Substitutions in a nanobody against a Fictibacillus cytosolic protein

The starting design was a nanobody (VHH) modelled with its three binding loops, CDR1 to CDR3, against a helical surface of a cytosolic protein from Fictibacillus.

Target sequence: MDDQHLYTQALESVENARKAIEDAQGSNNPSEFQQAKQLLEQAHERVQQMRQTDGLSETQAQKLFHAHEHLRHLQETTNAIEATRYE

Starting design: EVQLLESGGGLVQPGGSLRLSCAASGFTFRFYYMSWVRQAPGKGPEWVSGIWGSTGTTYYADSVKGRFTISRDNSKNTLYLQMNSLRAEDTAVYYCARSPYFFNVREFEYRGQGTLVTVSS

Structure prediction before any mutation:
Amino acid sequence: MDDQHLYTQALESVENARKAIEDAQGSNNPSEFQQAKQLLEQAHERVQQMRQTDGLSETQAQKLFHAHEHLRHLQETTNAIEATRYE
Amino acid sequence: EVQLLESGGGLVQPGGSLRLSCAASGFTFRFYYMSWVRQAPGKGPEWVSGIWGSTGTTYYADSVKGRFTISRDNSKNTLYLQMNSLRAEDTAVYYCARSPYFFNVREFEYRGQGTLVTVSS
């Protein structure tokens, strides 16, 4: 499996986590919400691993940086939802 | 606890077809990336195909692309692998795997005993 494949997978993990959070938000199920948060943490780890990979193009590095920024915003949103829902 | 149970293997002639199933429980199936991984006698595990839970995006190893189709039914917590145009080199034990990470076979969680596919004339 080549580095381009791993790179694409890292970006997809962010979108998957985002959709899982939206799904869990709608279900009002704490266990599902915690599982969606775990997927977000895993996406953070994978994106960070790819950002440390040698041989990335400038375009790839920029997309990973933006993915990292998107993950930060998702984390902030997730924290706000948790605080509001489970007061 | 996470449980994965593979089924659908068997003996088939080259050019034939099989459909594998994996029943999952103990986690929110629809959220997780799921894979099929196979291990031929005397070889290490080889990732075959994967499918994202929430997005549904699919991936295939080059060796099976165009012949195998991964799918899932989130309402039944079941993962499928449709295998067409089978070849002798597809002979292996096939495992269903949940992965917190994508394709790295060292990071896959194997919970079942697998299902044997034998392709022989």

All structures and binding effects described here were computed, not measured. Residues are numbered sequentially along each chain, without an antibody numbering scheme.

In CDR1, Thr28 hydrogen-bonded to target Gln35, Arg30 formed salt bridges with target Asp23 and Glu32, and Phe31 and Tyr32 lay against target Leu39. In CDR2, Trp52 covered target Gln9, Glu12, Ser13 and Asn16, while Thr55 and Thr57 hydrogen-bonded to Glu12. CDR3 reached both the target's N-terminal end and the stretch from Gln42 to Arg46. Each trial was built on and compared with the parent, the best design up to that point.

In trial 1, Phe27Asn in CDR1 was predicted to bind more weakly. Phe27 had only grazed target Gln35, so direct contacts explained little, and the variant could not be placed reliably. A phenylalanine at this position often supports the CDR1 loop from within, which a small polar residue may have failed to do.

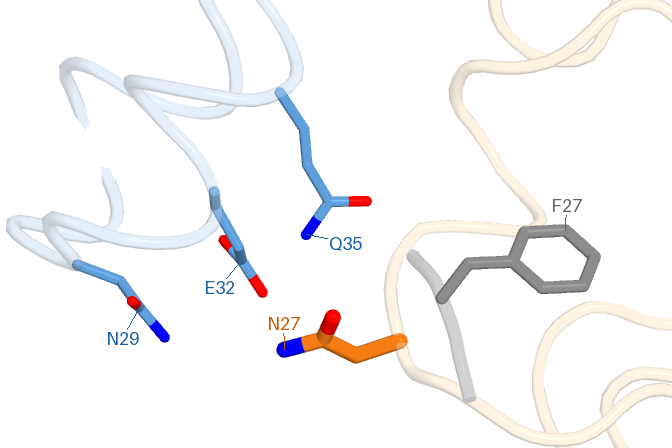
Phe27Asn overlaid on the parent's pose near target Asn29, Glu32 and Gln35, with the old side chain gray, the new one orange and target residues blue. In every panel, a dashed line is a polar contact in that particular model; the text counts only contacts that most of the models share.

Trial 2, Tyr33Ser in CDR1, weakened predicted binding. The tyrosine had made only marginal contact with target Gln9, yet the serine variant had no well-defined binding position. The bulk of the side chain may have mattered for the shape of the binder's surface.

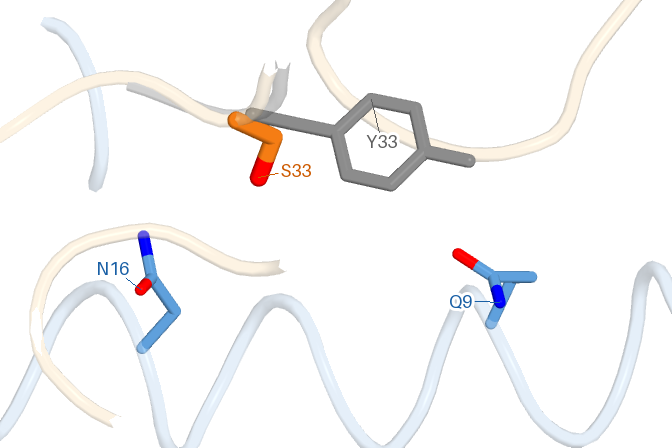
Tyr33Ser overlaid on the parent's pose, with target Gln9 and Asn16.

With Tyr32Phe in trial 3, the design was predicted to bind more tightly and became the parent. Tyr32 had rested on target Leu39, whereas Phe32 also reached Gln35, and its CDR1 neighbour Phe31 gained contact with target Ala24. Removing the hydroxyl probably let the ring settle better against the leucine and the nonpolar part of the glutamine.

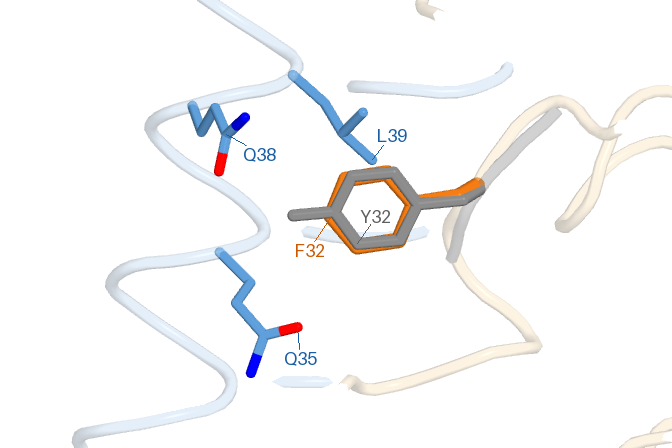
Tyr32Phe with target Gln35, Gln38 and Leu39.

Thr57Leu, in trial 4, made the design far less likely to bind, by the model. This CDR2 threonine had lain against target Glu12 and hydrogen-bonded to it, and no dependable complex emerged with leucine. A larger, nonpolar side chain with no hydrogen bond donor was presumably a poor neighbour for the carboxylate.

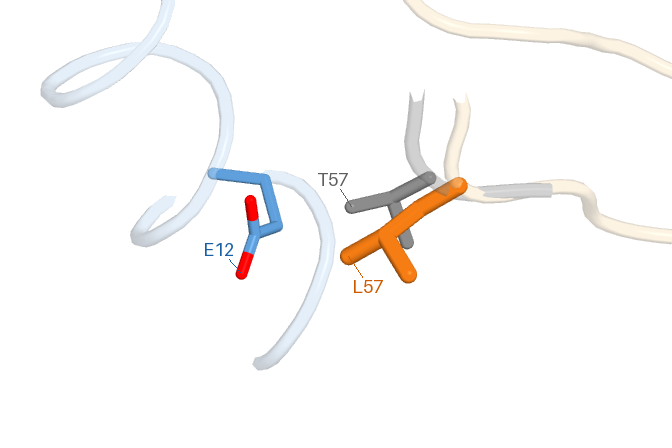
Thr57Leu beside target Glu12.

Trial 5 introduced Gly53Leu in CDR2, and predicted binding was much weaker. Gly53 had just brushed target Asn16, which the flanking binder residues Trp52 and Ser54 both engaged. The variant's placement was uncertain, but leucine may have crowded this close approach or disfavored a backbone shape open to glycine.

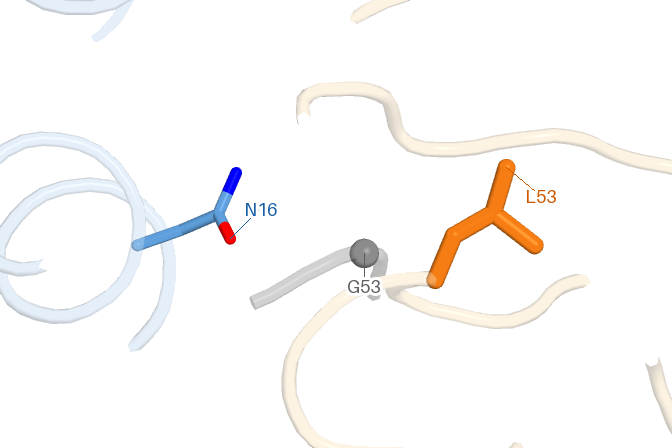
Gly53Leu beside target Asn16.

In trial 6, Phe32Glu was predicted to bind far more weakly. The ring's packing against target Gln35 and Leu39 gave way to an interface that could not be modelled reliably. Glutamate is costly to strip of water, and the leucine would have offered its charge nothing in return.

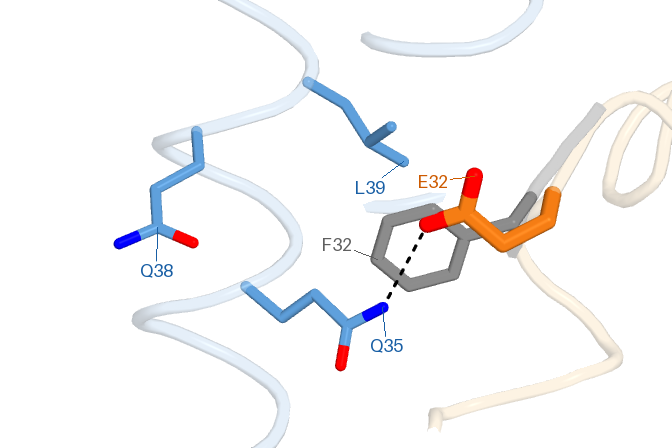
Phe32Glu with target Gln35, Gln38 and Leu39.

Phe32Val followed in trial 7 and was also much less likely to bind, by the model. Valine kept the position nonpolar, but the variant found no settled position on the target. Its short, branched side chain probably could not span target Gln35 and Leu39 as the ring had, suggesting that hydrophobicity alone was insufficient.

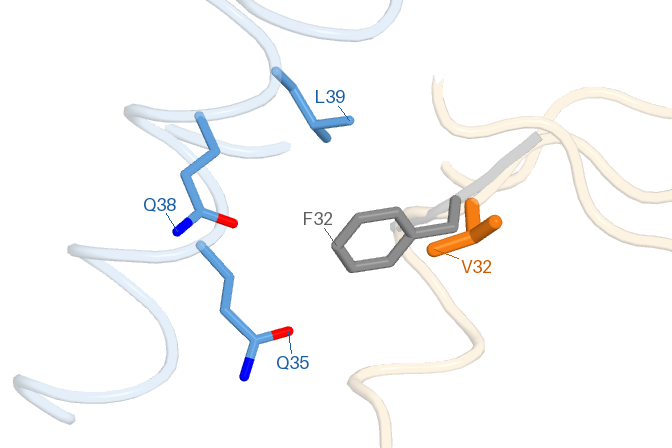
Phe32Val with target Gln35, Gln38 and Leu39.

Trial 8, Thr28Glu/Thr57Lys, greatly weakened predicted binding. Thr28 had touched target Glu32 and hydrogen-bonded to Gln35, and Thr57 had bonded to target Glu12. No trustworthy arrangement was obtained for the variant. Glu28 may have been repelled by target Glu32, and Lys57, despite its complementary charge, may have been too long for its site, but the effects could not be separated.

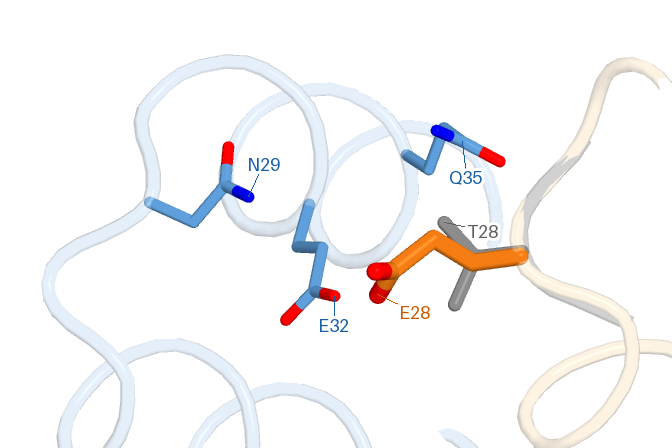
Thr28Glu overlaid on the parent's pose, with target Asn29, Glu32 and Gln35.

Phe32Ser, in trial 9, was predicted to bind much more weakly. Serine had little surface with which to replace the ring on target Gln35 and Leu39, and the complex was poorly defined. Together with the glutamate and valine results, this pointed to a need for an aromatic side chain here.

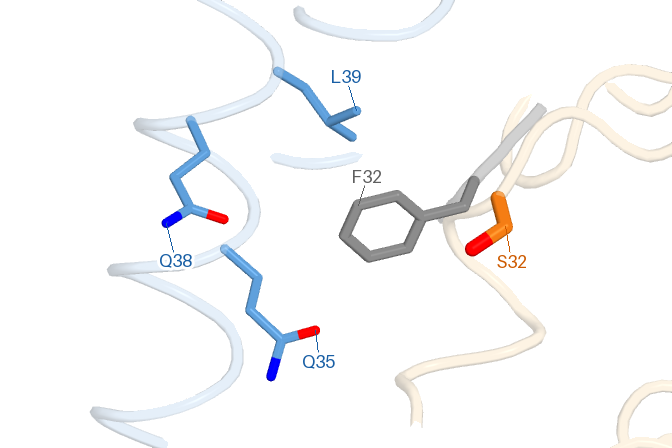
Phe32Ser with target Gln35, Gln38 and Leu39.

Trial 10 placed Tyr101Gly in CDR3, gave tighter predicted binding and was carried forward. Although Tyr101 had contacted target Glu45 and Arg46 in the starting design, it held no consistent contact in the parent, and Gly101 only skimmed target Gln9. The contacts did not explain the gain, though losing a bulky, unengaged ring may have let the loop sit more comfortably.

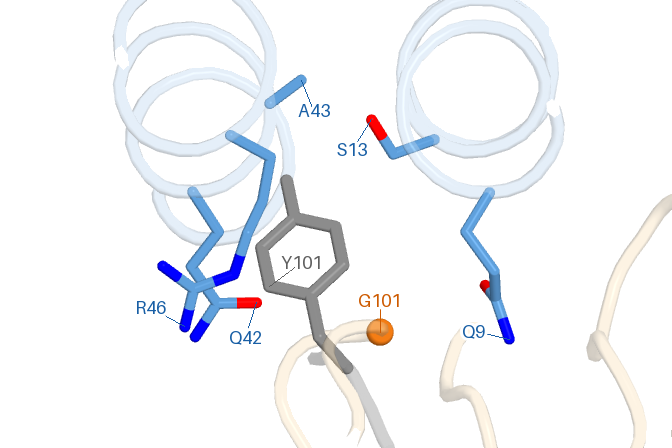
Tyr101Gly with target Gln9, Ser13, Gln42, Ala43 and Arg46.

In trial 11, Phe102Gly was predicted to bind more tightly and joined the parent. Phe102 had leaned on target Arg46. After the substitution, the backbone of Gly102 hydrogen-bonded to target Gln9, and that of Gly101 to Arg46. Adjacent glycines apparently allowed the CDR3 main chain to approach these polar side chains directly.

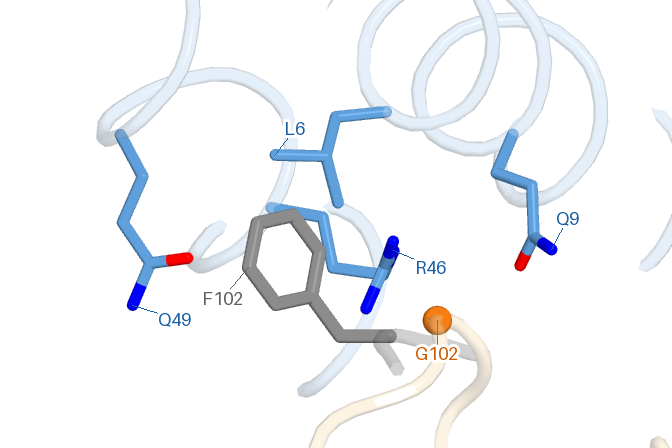
Phe102Gly with target Leu6, Gln9, Arg46 and Gln49.

By the model, Thr55Arg/Tyr59Asn in trial 12 was far less likely to bind. In CDR2, Thr55 had hydrogen-bonded to target Glu12 and touched Glu15 and Asn16, while Tyr59 had rested on target Gln9. The variant could not be positioned with confidence. Arginine may have been too large despite the nearby acids, or asparagine too small to replace the ring; neither was tested alone.

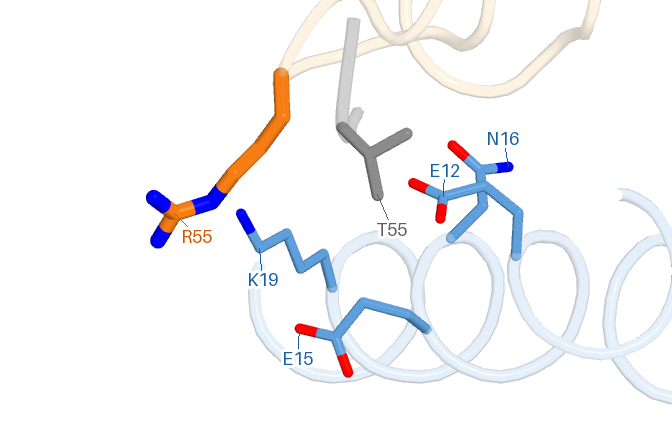
Thr55Arg overlaid on the parent's pose, with target Glu12, Glu15, Asn16 and Lys19.

Trial 13, Thr55Asn/Pro100Glu, was predicted to bind far more weakly. It removed both the hydroxyl facing target Glu12 and the CDR3 proline lying against target Gln42, and left no reliable interface to inspect. Altered hydrogen bond geometry, a less constrained loop or the added charge could each have contributed.

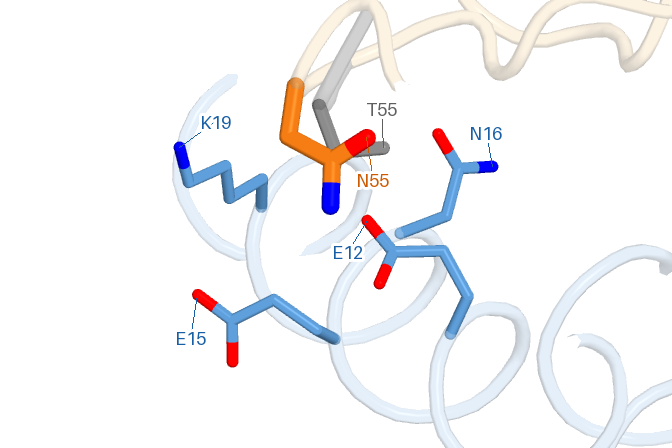
Thr55Asn overlaid on the parent's pose, with target Glu12, Glu15, Asn16 and Lys19.

Tyr33Phe, in trial 14, left predicted binding about the same and was not kept. In this parent, Tyr33 both touched and hydrogen-bonded to target Gln9, whereas Phe33 made no persistent contact. Binder Phe103 picked up packing on Gln9, while Ser54 lost its packing on target Asn16 and Gly101 its bond to target Arg46. The tyrosine hydroxyl therefore appeared dispensable.

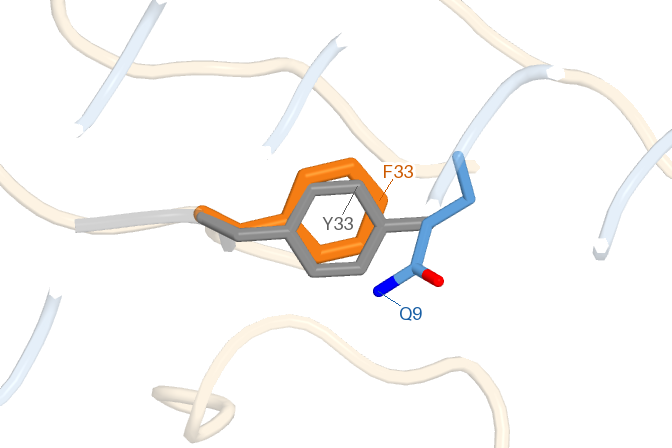
Tyr33Phe beside target Gln9.

Trial 15 tested Tyr33Leu, which was predicted to bind about as tightly as the parent and did not replace it. Leu33 made only slight contact with target Gln9, and the bond from Gly101 to target Arg46 again disappeared. In exchange, Phe103 met Gln9 and the Thr55 backbone bonded to target Asn16. Since phenylalanine and leucine were tolerated and serine, in an earlier parent, was not, position 33 seemed to need hydrophobic bulk.

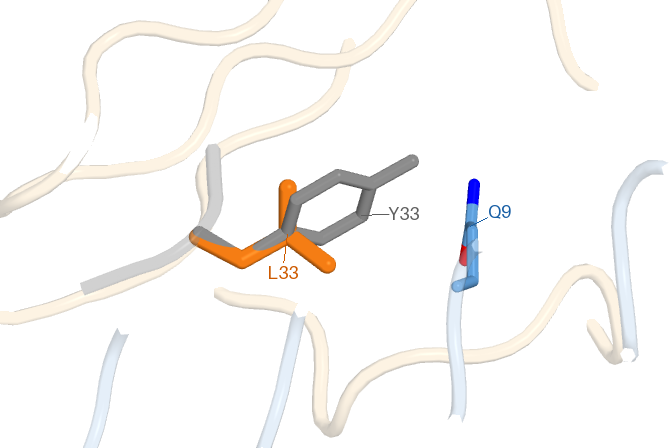
Tyr33Leu beside target Gln9.

With Thr28Ser in trial 16, predicted binding was weaker. Serine preserved the backbone and side-chain hydrogen bonds to target Gln35 but lost the packing against Glu32. Nearby, Arg30 lost its salt bridge to target Asp23, and Phe31 its contact with Gln35. The threonine methyl group may thus have helped to seat this whole stretch of CDR1.

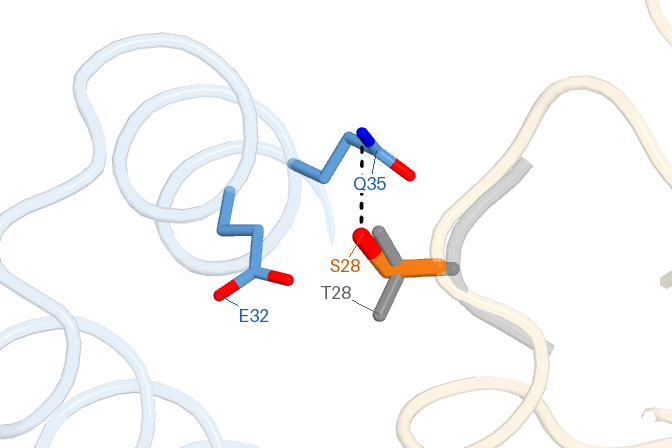
Thr28Ser with target Glu32 and Gln35.

Thr55Ser/Ser99Gly, in trial 17, was predicted to bind more tightly and became the parent. Ser55 retained the hydrogen bond to target Glu12 while giving up the threonine's packing on Glu12, Glu15 and Asn16. In CDR3, Ser99 had lacked any stable contact, and Gly99 lightly touched target Gln42. Trp52 gained a hydrogen bond to target Gln9, and Phe103 lost contact with target His5. Smaller residues may have eased the fit of either loop, but neither substitution could be credited alone.

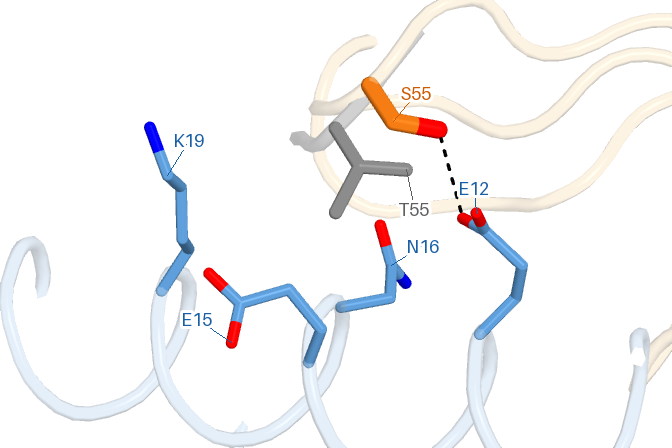
Thr55Ser with target Glu12, Glu15, Asn16 and Lys19.

In trial 18, Gly99Ile weakened predicted binding. A glancing contact with target Gln42 was exchanged for one with Arg46. Although Phe103 gained packing on target His5 and Gln9, the Gly102 backbone lost its hydrogen bond to Gln9. The bulky, branched residue probably shifted CDR3 away from the shape that supported this bond.

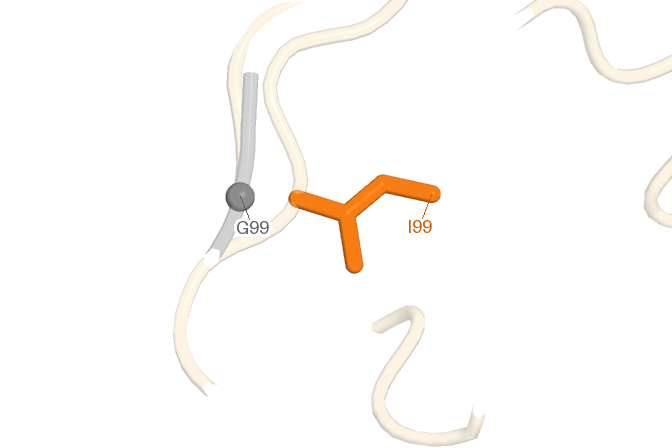
Gly99Ile, with no target residue near enough to be drawn.

The best design overall came from trial 17 and carried Tyr32Phe/Thr55Ser/Ser99Gly/Tyr101Gly/Phe102Gly. It was predicted to bind far more tightly than the starting design, and its interface was modelled with confidence.

Final design: EVQLLESGGGLVQPGGSLRLSCAASGFTFRFFYMSWVRQAPGKGPEWVSGIWGSSGTTYYADSVKGRFTISRDNSKNTLYLQMNSLRAEDTAVYYCARGPGGFNVREFEYRGQGTLVTVSS

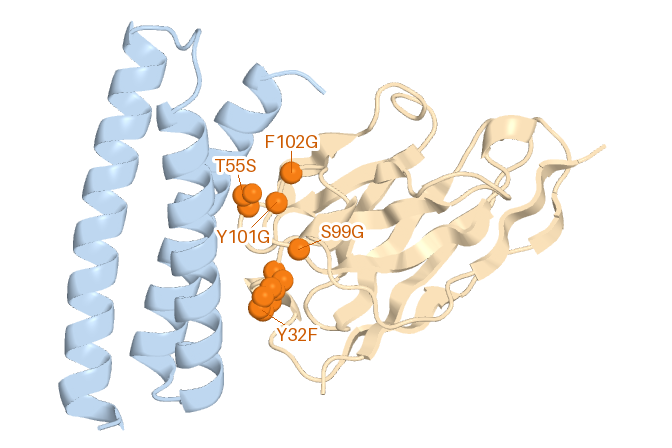
The whole final complex, with the target pale blue, the binder pale orange and side chains that differ from the start as orange spheres.

Against this target, the predictions favored a CDR1 with aromatic rings at positions 31 and 32 over target Gln35 and Leu39, with phenylalanine the best residue tried at 32. Beside them, threonine was preferred to serine at 28, and Arg30 paired with target Asp23 and Glu32. Position 33 accepted tyrosine, phenylalanine or leucine. In CDR2, they favored glycine at 53 and small hydroxyl residues at 55 and 57 for bonding to target Glu12, next to the broad contact of Trp52. The roles of Arg30, Phe31 and Trp52 rested on modelled contacts alone, as none was varied.

In CDR3, the predictions favored glycines at 101 and 102, and glycine over isoleucine at 99. This loop offered its backbone to target Gln9, while Pro100 met target Gln42, Phe103 covered target Met1 and Leu6, and Glu107 formed a salt bridge with target Arg46. The changes to avoid, by the model, were small or acidic residues at 32, small polar residues at 27 and 33, and bulky aliphatic side chains at 53, 57 and 99.